Antibody side chains at the surface of a MerR family regulator

The surface covered by the antibody was a largely helical patch on a MerR family transcriptional regulator from Candidatus Edwardsbacteria. It combined serines, glutamines and arginines with nonpolar leucine, methionine and valine side chains. All structures and binding outcomes described here came from computation, and none was measured.

Target sequence: MPELHPQTPLYSISVAARLVGLHQQTLRMYERLGLVSPARISGRIRLYSQADIEEIEYIVYLVRVKRVNLAGVRLILEMVEDPRQTIDNLRKEHQAPIDAE

Starting antibody Fv: VH: DVQLQESGPSLVKPSQTLSLTCSVTGDSVSSDSWSWIRKFPGNRLEYMGYVSGDGTTYYNPSLKSRISITRDTSKNQYYLDLNSVTTEDTATYYCANDMSDYWGQGTLVTVSA VL: DIVLTQSPATLSVTPGNSVSLSCRASQSVAEGLHWYQQKSHESPRLLIKYATQLQSGIPSRFSGSGSGTDFTLSINSVETEDFGMYFCQQQFQLPATFGGGTKLEIK

Antibody residues carry the prefix VH or VL, and those without a prefix belong to the target. Numbering runs sequentially along each chain and follows no standard antibody scheme. Each candidate carried one replacement and was compared with the running best, initially the starting Fv.

The first candidate, VH Tyr58→Arg in CDR-H2, was far less likely to bind, by the model. The tyrosine had only grazed Arg18, and with arginine the antibody could not be placed reliably. Repulsion between neighboring positive charges may have contributed.

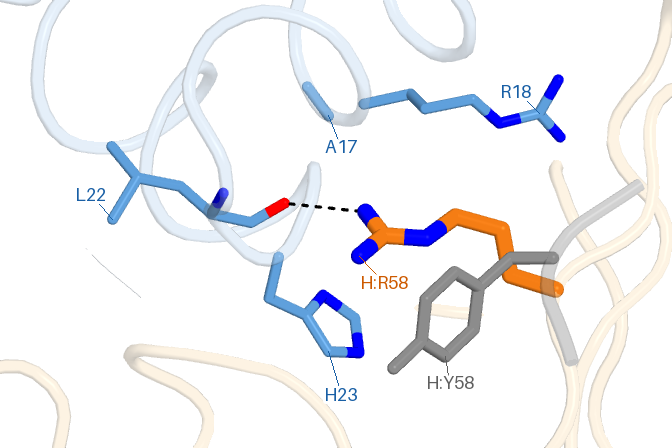
VH Tyr58→Arg near Ala17, Arg18, Leu22 and His23, with the old side chain gray, the new one orange and target residues blue. Only one of the repeated predictions is pictured each time, with dashes for its possible hydrogen bonds; the text follows the consensus of the predictions, so the two can differ.

With VH Ser52→Ile, also in CDR-H2, predicted binding became much less likely. The serine had formed a hydrogen bond with Ser14, whereas the variant had no dependable bound arrangement. Isoleucine lacks a hydroxyl and adds branched bulk, either of which could have been unwelcome in this polar spot.

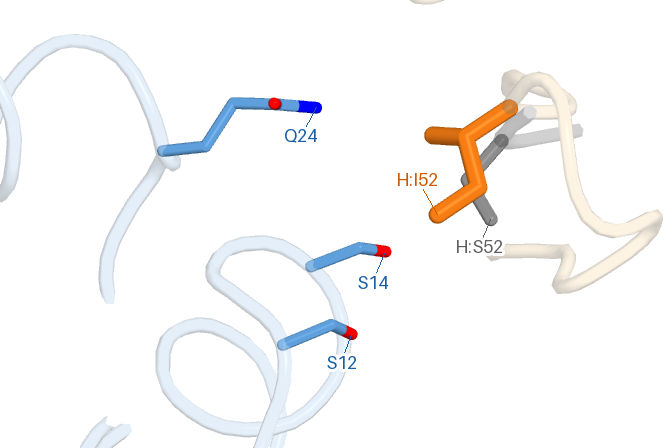
VH Ser52→Ile beside Ser12, Ser14 and Gln24.

VH Tyr58→Phe left the modelled likelihood of binding about the same, and the starting Fv remained the running best. The faint contact with Arg18 gave way to no persistent contact, while elsewhere VL Gln91 came to rest against Gln25. The tyrosine hydroxyl appeared dispensable when the ring was retained.

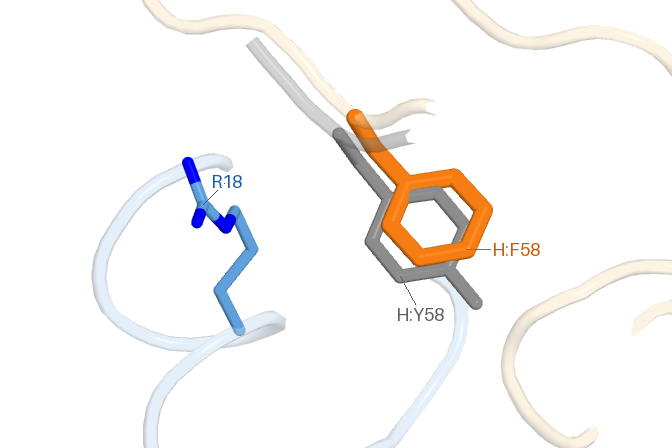
VH Tyr58→Phe and the target's Arg18.

The model found VH Thr56→Gln about as likely to bind as the running best, and it was not kept. In CDR-H2, threonine had lain against Ser14 and Val15, and glutamine touched only Val15. The position evidently had room for a longer polar side chain but drew no benefit from it.

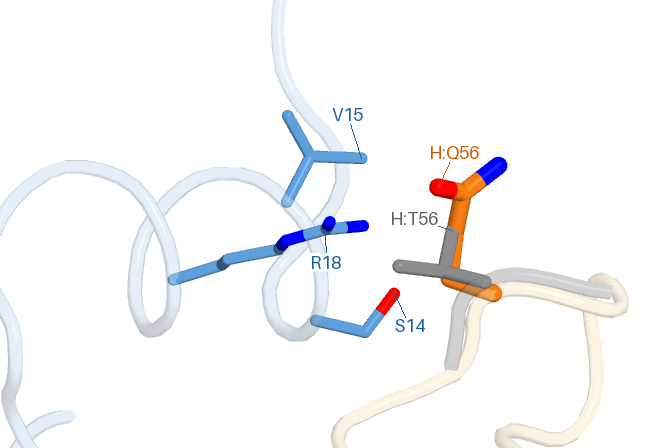
VH Thr56→Gln with Ser14, Val15 and Arg18.

In CDR-L3, VL Phe92→Asn made binding far less likely in the model. Phenylalanine had nestled against Leu22, Thr26 and Val63, while its backbone formed hydrogen bonds with Thr26 and the backbone of His23. No reliable complex emerged with asparagine. A small amide was probably a poor substitute for a broad ring on this mostly nonpolar surface.

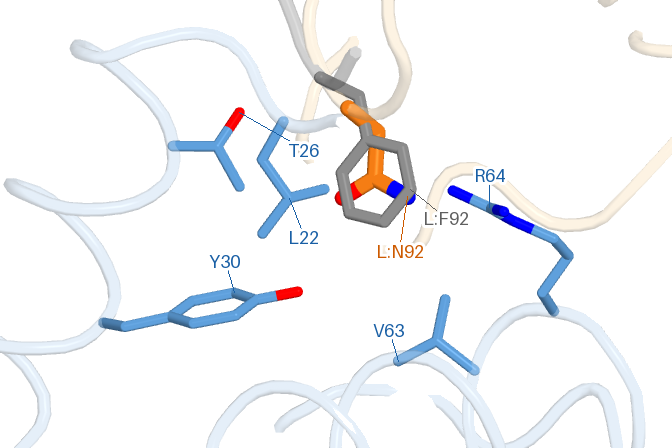
VL Phe92→Asn among Leu22, Thr26, Tyr30, Val63 and Arg64.

The candidate carrying VL Ala30→Leu in CDR-L1 was more likely to bind, by the model, and became the running best. Alanine had reached only Leu70, but leucine also met Met29, Tyr30 and Val63. Elsewhere, VL Gln91 gained contact with Gln25, and VL Leu94 lost its backbone hydrogen bond to Gly21. Fuller occupation of a hydrophobic hollow plausibly outweighed that loss.

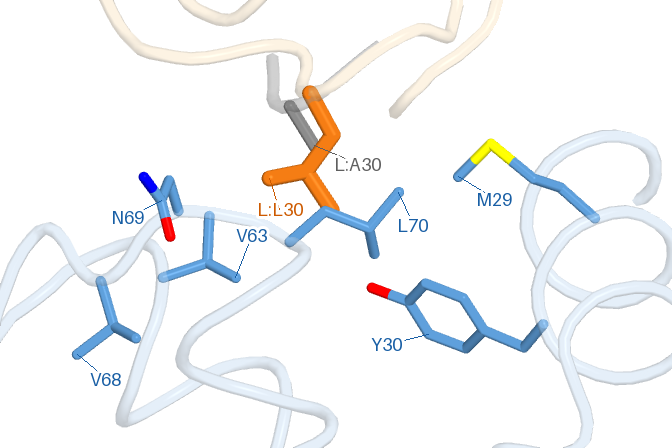
VL Ala30→Leu with Met29, Tyr30, Val63, Val68, Asn69 and Leu70.

On this new background, VH Tyr58→Asp lowered the predicted likelihood of binding. Where tyrosine had merely brushed Arg18, aspartate lay against it and formed a salt bridge, so the contacts alone did not explain the result. The ring may have supported the antibody's own structure, or the ion pair may not have repaid the cost of shedding water.

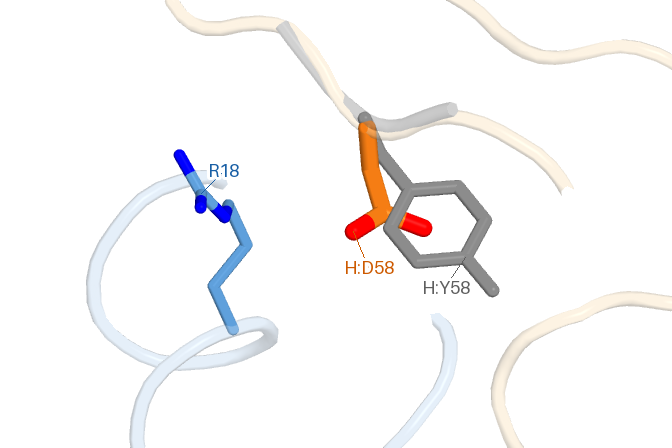
VH Tyr58→Asp next to Arg18.

VL Leu30→Arg gave a candidate that the model judged far less likely to bind. Leucine's contacts with Met29, Tyr30, Val63 and Leu70 were replaced by no trustworthy arrangement of the complex. A long, charged side chain presumably fitted badly among these hydrophobic neighbors.

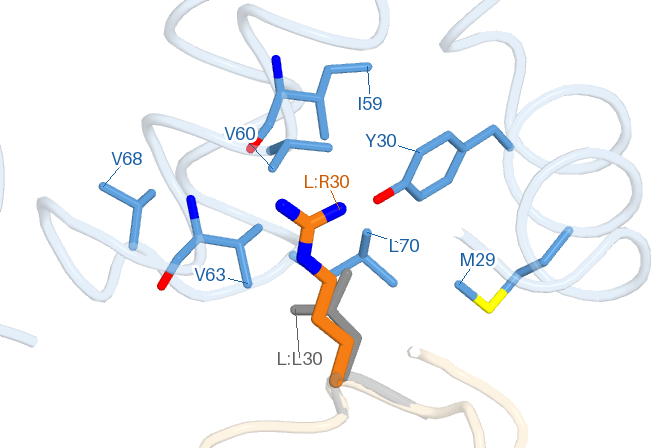
VL Leu30→Arg overlaid on the earlier design's pose, with Met29, Tyr30, Ile59, Val60, Val63, Val68 and Leu70.

For VL Leu30→Phe, the computed prospect of binding fell sharply. Phenylalanine preserved the nonpolar character of the leucine that had fitted between Met29, Tyr30, Val63 and Leu70, yet the antibody's position became uncertain. Together with the alanine and arginine results, this suggested that the hollow selected for size and shape as well as hydrophobicity.

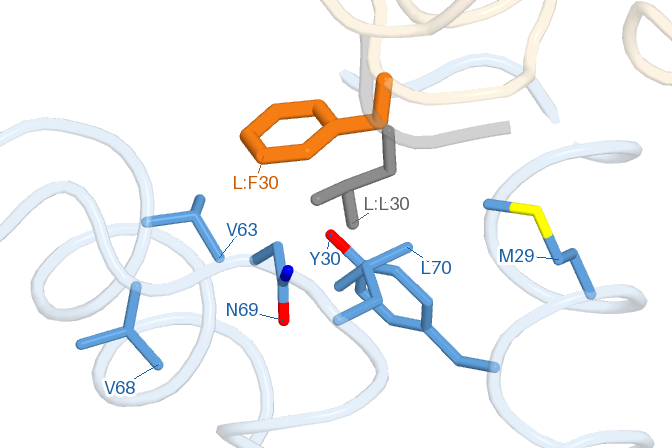
VL Leu30→Phe with Met29, Tyr30, Val63, Val68, Asn69 and Leu70.

VH Ser33→Glu, in CDR-H1, made binding more likely by the model and joined VL Leu30 in the running best. Serine had formed a hydrogen bond with Gln24. Glutamate lay along Gln24, made a hydrogen bond with Ser14 and formed a salt bridge with Arg28. Its reach and negative charge seemed well matched to this polar, basic site.

The surrounding contacts shifted too. VH Tyr50 settled against Ser14 and Gln24, and VH Asp98 gained a hydrogen bond to Gln24. VH Asp54 lost its hydrogen bond to Ser14, and VL Gln93 its contact with Leu22. The gain therefore could not be assigned to the salt bridge alone.

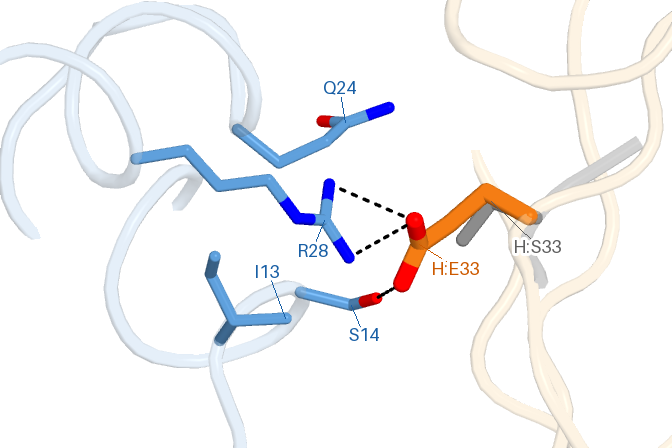
VH Ser33→Glu with Ile13, Ser14, Gln24 and Arg28.

The next candidate, VL Phe92→Val, was much less likely to bind in the model. In the running best, phenylalanine covered Leu22 and Thr26 and retained its backbone hydrogen bonds to His23 and Thr26. Valine yielded no convincing complex. Although nonpolar, it was probably too short to cover the same surface.

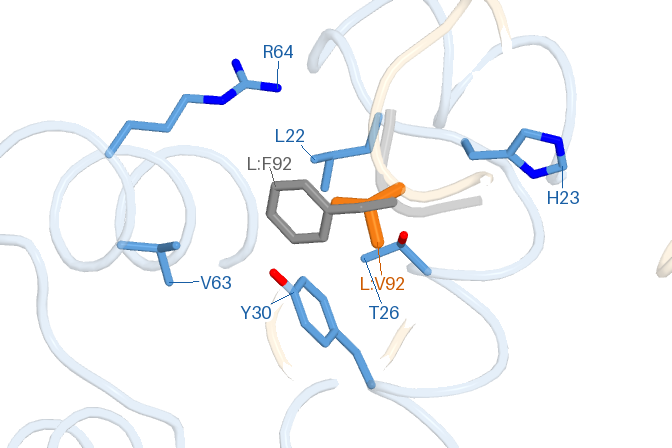
VL Phe92→Val overlaid on the earlier design's pose, with Leu22, His23, Thr26, Tyr30, Val63 and Arg64.

Predicted binding became less likely with VL Gln91→Leu in CDR-L3. Both residues touched His23 and Gln25 and made a backbone hydrogen bond to Thr26, so the contacts offered no explanation. The amide may simply have suited these polar surroundings better than a hydrocarbon did.

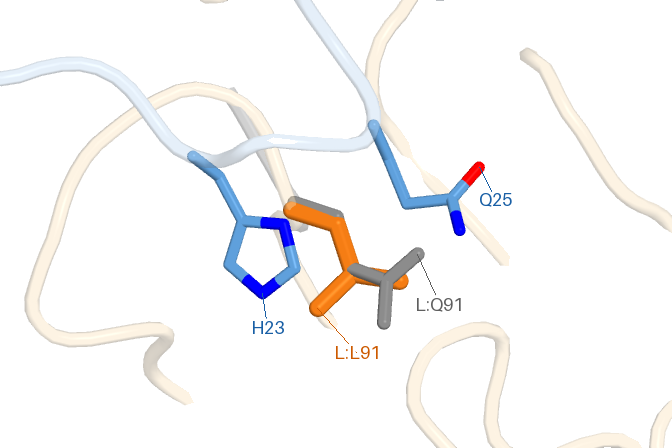
VL Gln91→Leu beside His23 and Gln25.

In CDR-L2, VL Tyr50→Ala left the antibody far less likely to bind, by the model. Tyrosine had formed hydrogen bonds with Arg32 and with both the side chain and backbone of Gln25, while leaning against Met29 and Arg32. The alanine variant could not be docked with confidence, consistent with the loss of both ring and hydroxyl.

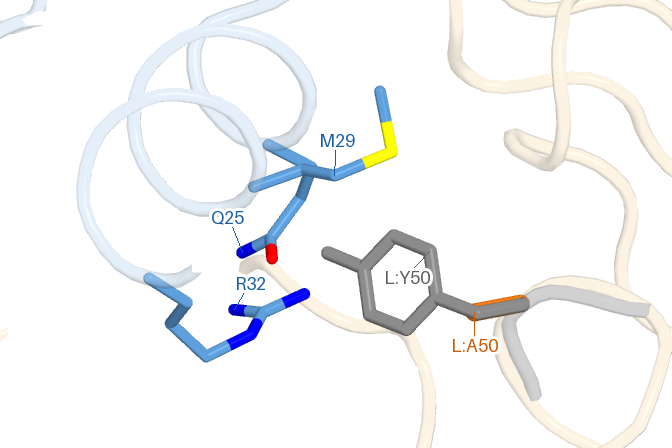
VL Tyr50→Ala overlaid on the earlier design's pose, with Gln25, Met29 and Arg32.

VL Phe92→Ile brought a large drop in the modelled likelihood of binding. Isoleucine offered more nonpolar bulk than valine, but no dependable arrangement replaced the phenylalanine's contacts with Leu22, His23 and Thr26. Since asparagine, valine and isoleucine all fared poorly, the size and flat shape of the ring probably mattered.

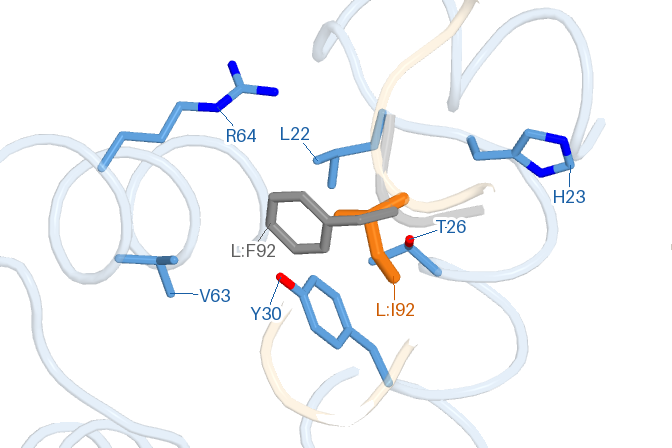
VL Phe92→Ile overlaid on the earlier design's pose, with Leu22, His23, Thr26, Tyr30, Val63 and Arg64.

The model rated VL Tyr50→Leu far less likely to bind. Leucine might have supplied some of tyrosine's packing near Met29, but its side chain could not form hydrogen bonds with Gln25 or Arg32, and the complex was left unresolved. Aliphatic bulk appeared insufficient, although neither replacement here separated the ring's role from the hydroxyl's.

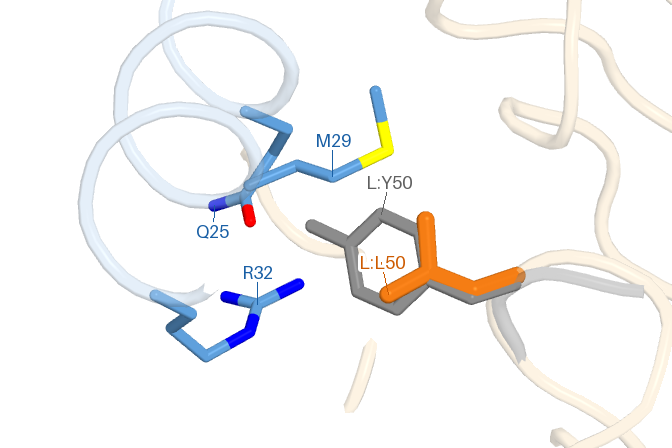
VL Tyr50→Leu overlaid on the earlier design's pose, with Gln25, Met29 and Arg32.

With VH Tyr58→Ser, the antibody was less likely to bind, by the model. Tyrosine by now rested against Arg18, whereas serine made no lasting target contact, although VH Tyr50 gained a hydrogen bond to Gln24. Only phenylalanine had matched tyrosine here, which suggested a preference for an aromatic ring, perhaps partly to support the loop.

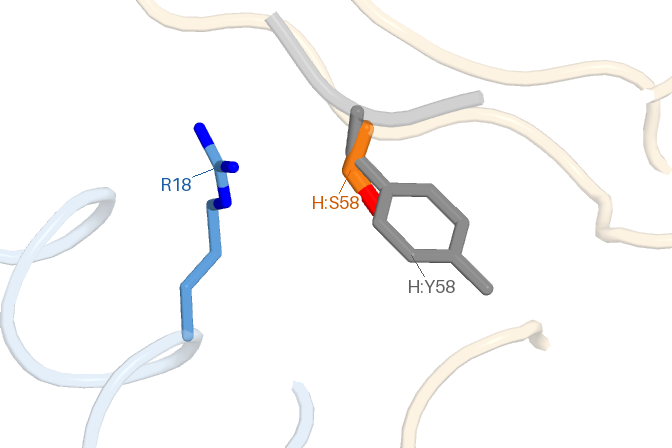
VH Tyr58→Ser near Arg18.

VH Thr56→Val made little difference to the predicted likelihood of binding and was not carried forward. Threonine touched Ser14 in this background, and the similarly shaped valine touched both Ser14 and Val15, while VH Asp54 lost its hydrogen bond to Ser12. Like the glutamine result, this pointed to a tolerant position.

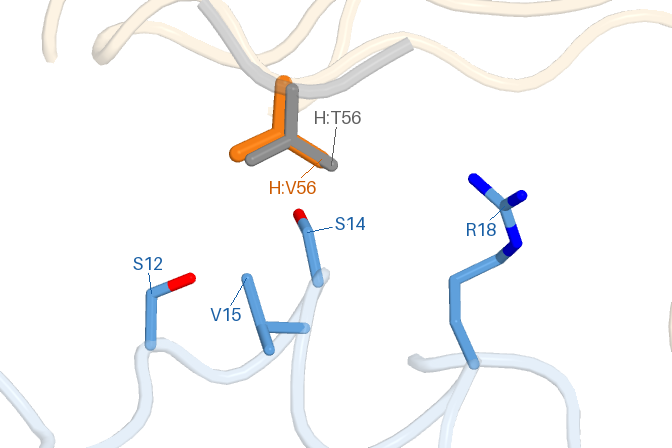
VH Thr56→Val with Ser12, Ser14, Val15 and Arg18.

The best design overall combined VL Ala30→Leu with VH Ser33→Glu. By the model it was far more likely to bind than the starting Fv, although its interface was predicted with only moderate confidence.

Final antibody Fv: VH: DVQLQESGPSLVKPSQTLSLTCSVTGDSVSSDEWSWIRKFPGNRLEYMGYVSGDGTTYYNPSLKSRISITRDTSKNQYYLDLNSVTTEDTATYYCANDMSDYWGQGTLVTVSA VL: DIVLTQSPATLSVTPGNSVSLSCRASQSVLEGLHWYQQKSHESPRLLIKYATQLQSGIPSRFSGSGSGTDFTLSINSVETEDFGMYFCQQQFQLPATFGGGTKLEIK

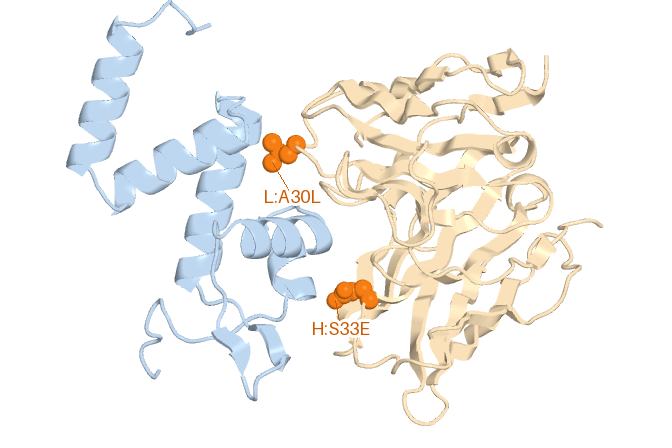
The whole final complex, with the target pale blue, the antibody pale orange and the side chains that differ from the start shown as orange spheres.

On the VL side, the predictions favored closely fitted nonpolar and aromatic side chains: leucine at VL 30 against Met29, Tyr30 and Val63, phenylalanine at VL 92 over Leu22 and Thr26, and tyrosine at VL 50 to engage Gln25, Met29 and Arg32. Glutamine was preferred to leucine at VL 91. On the VH side, they favored glutamate at VH 33 toward Ser14, Gln24 and Arg28, the small polar serine at VH 52, and an aromatic ring at VH 58 beside Arg18. VH 56 accepted threonine, glutamine or valine. VH Asp98 also engaged Gln24, Gln25 and Arg28, but was never varied.

The predictions argued against arginine or phenylalanine at VL 30, isoleucine at VH 52, and giving up the rings at VL 50, VL 92 or VH 58. An acidic side chain was favored at VH 33 near Arg28 but not at VH 58 near Arg18, so an opposite charge on the target was not sufficient reason for a replacement.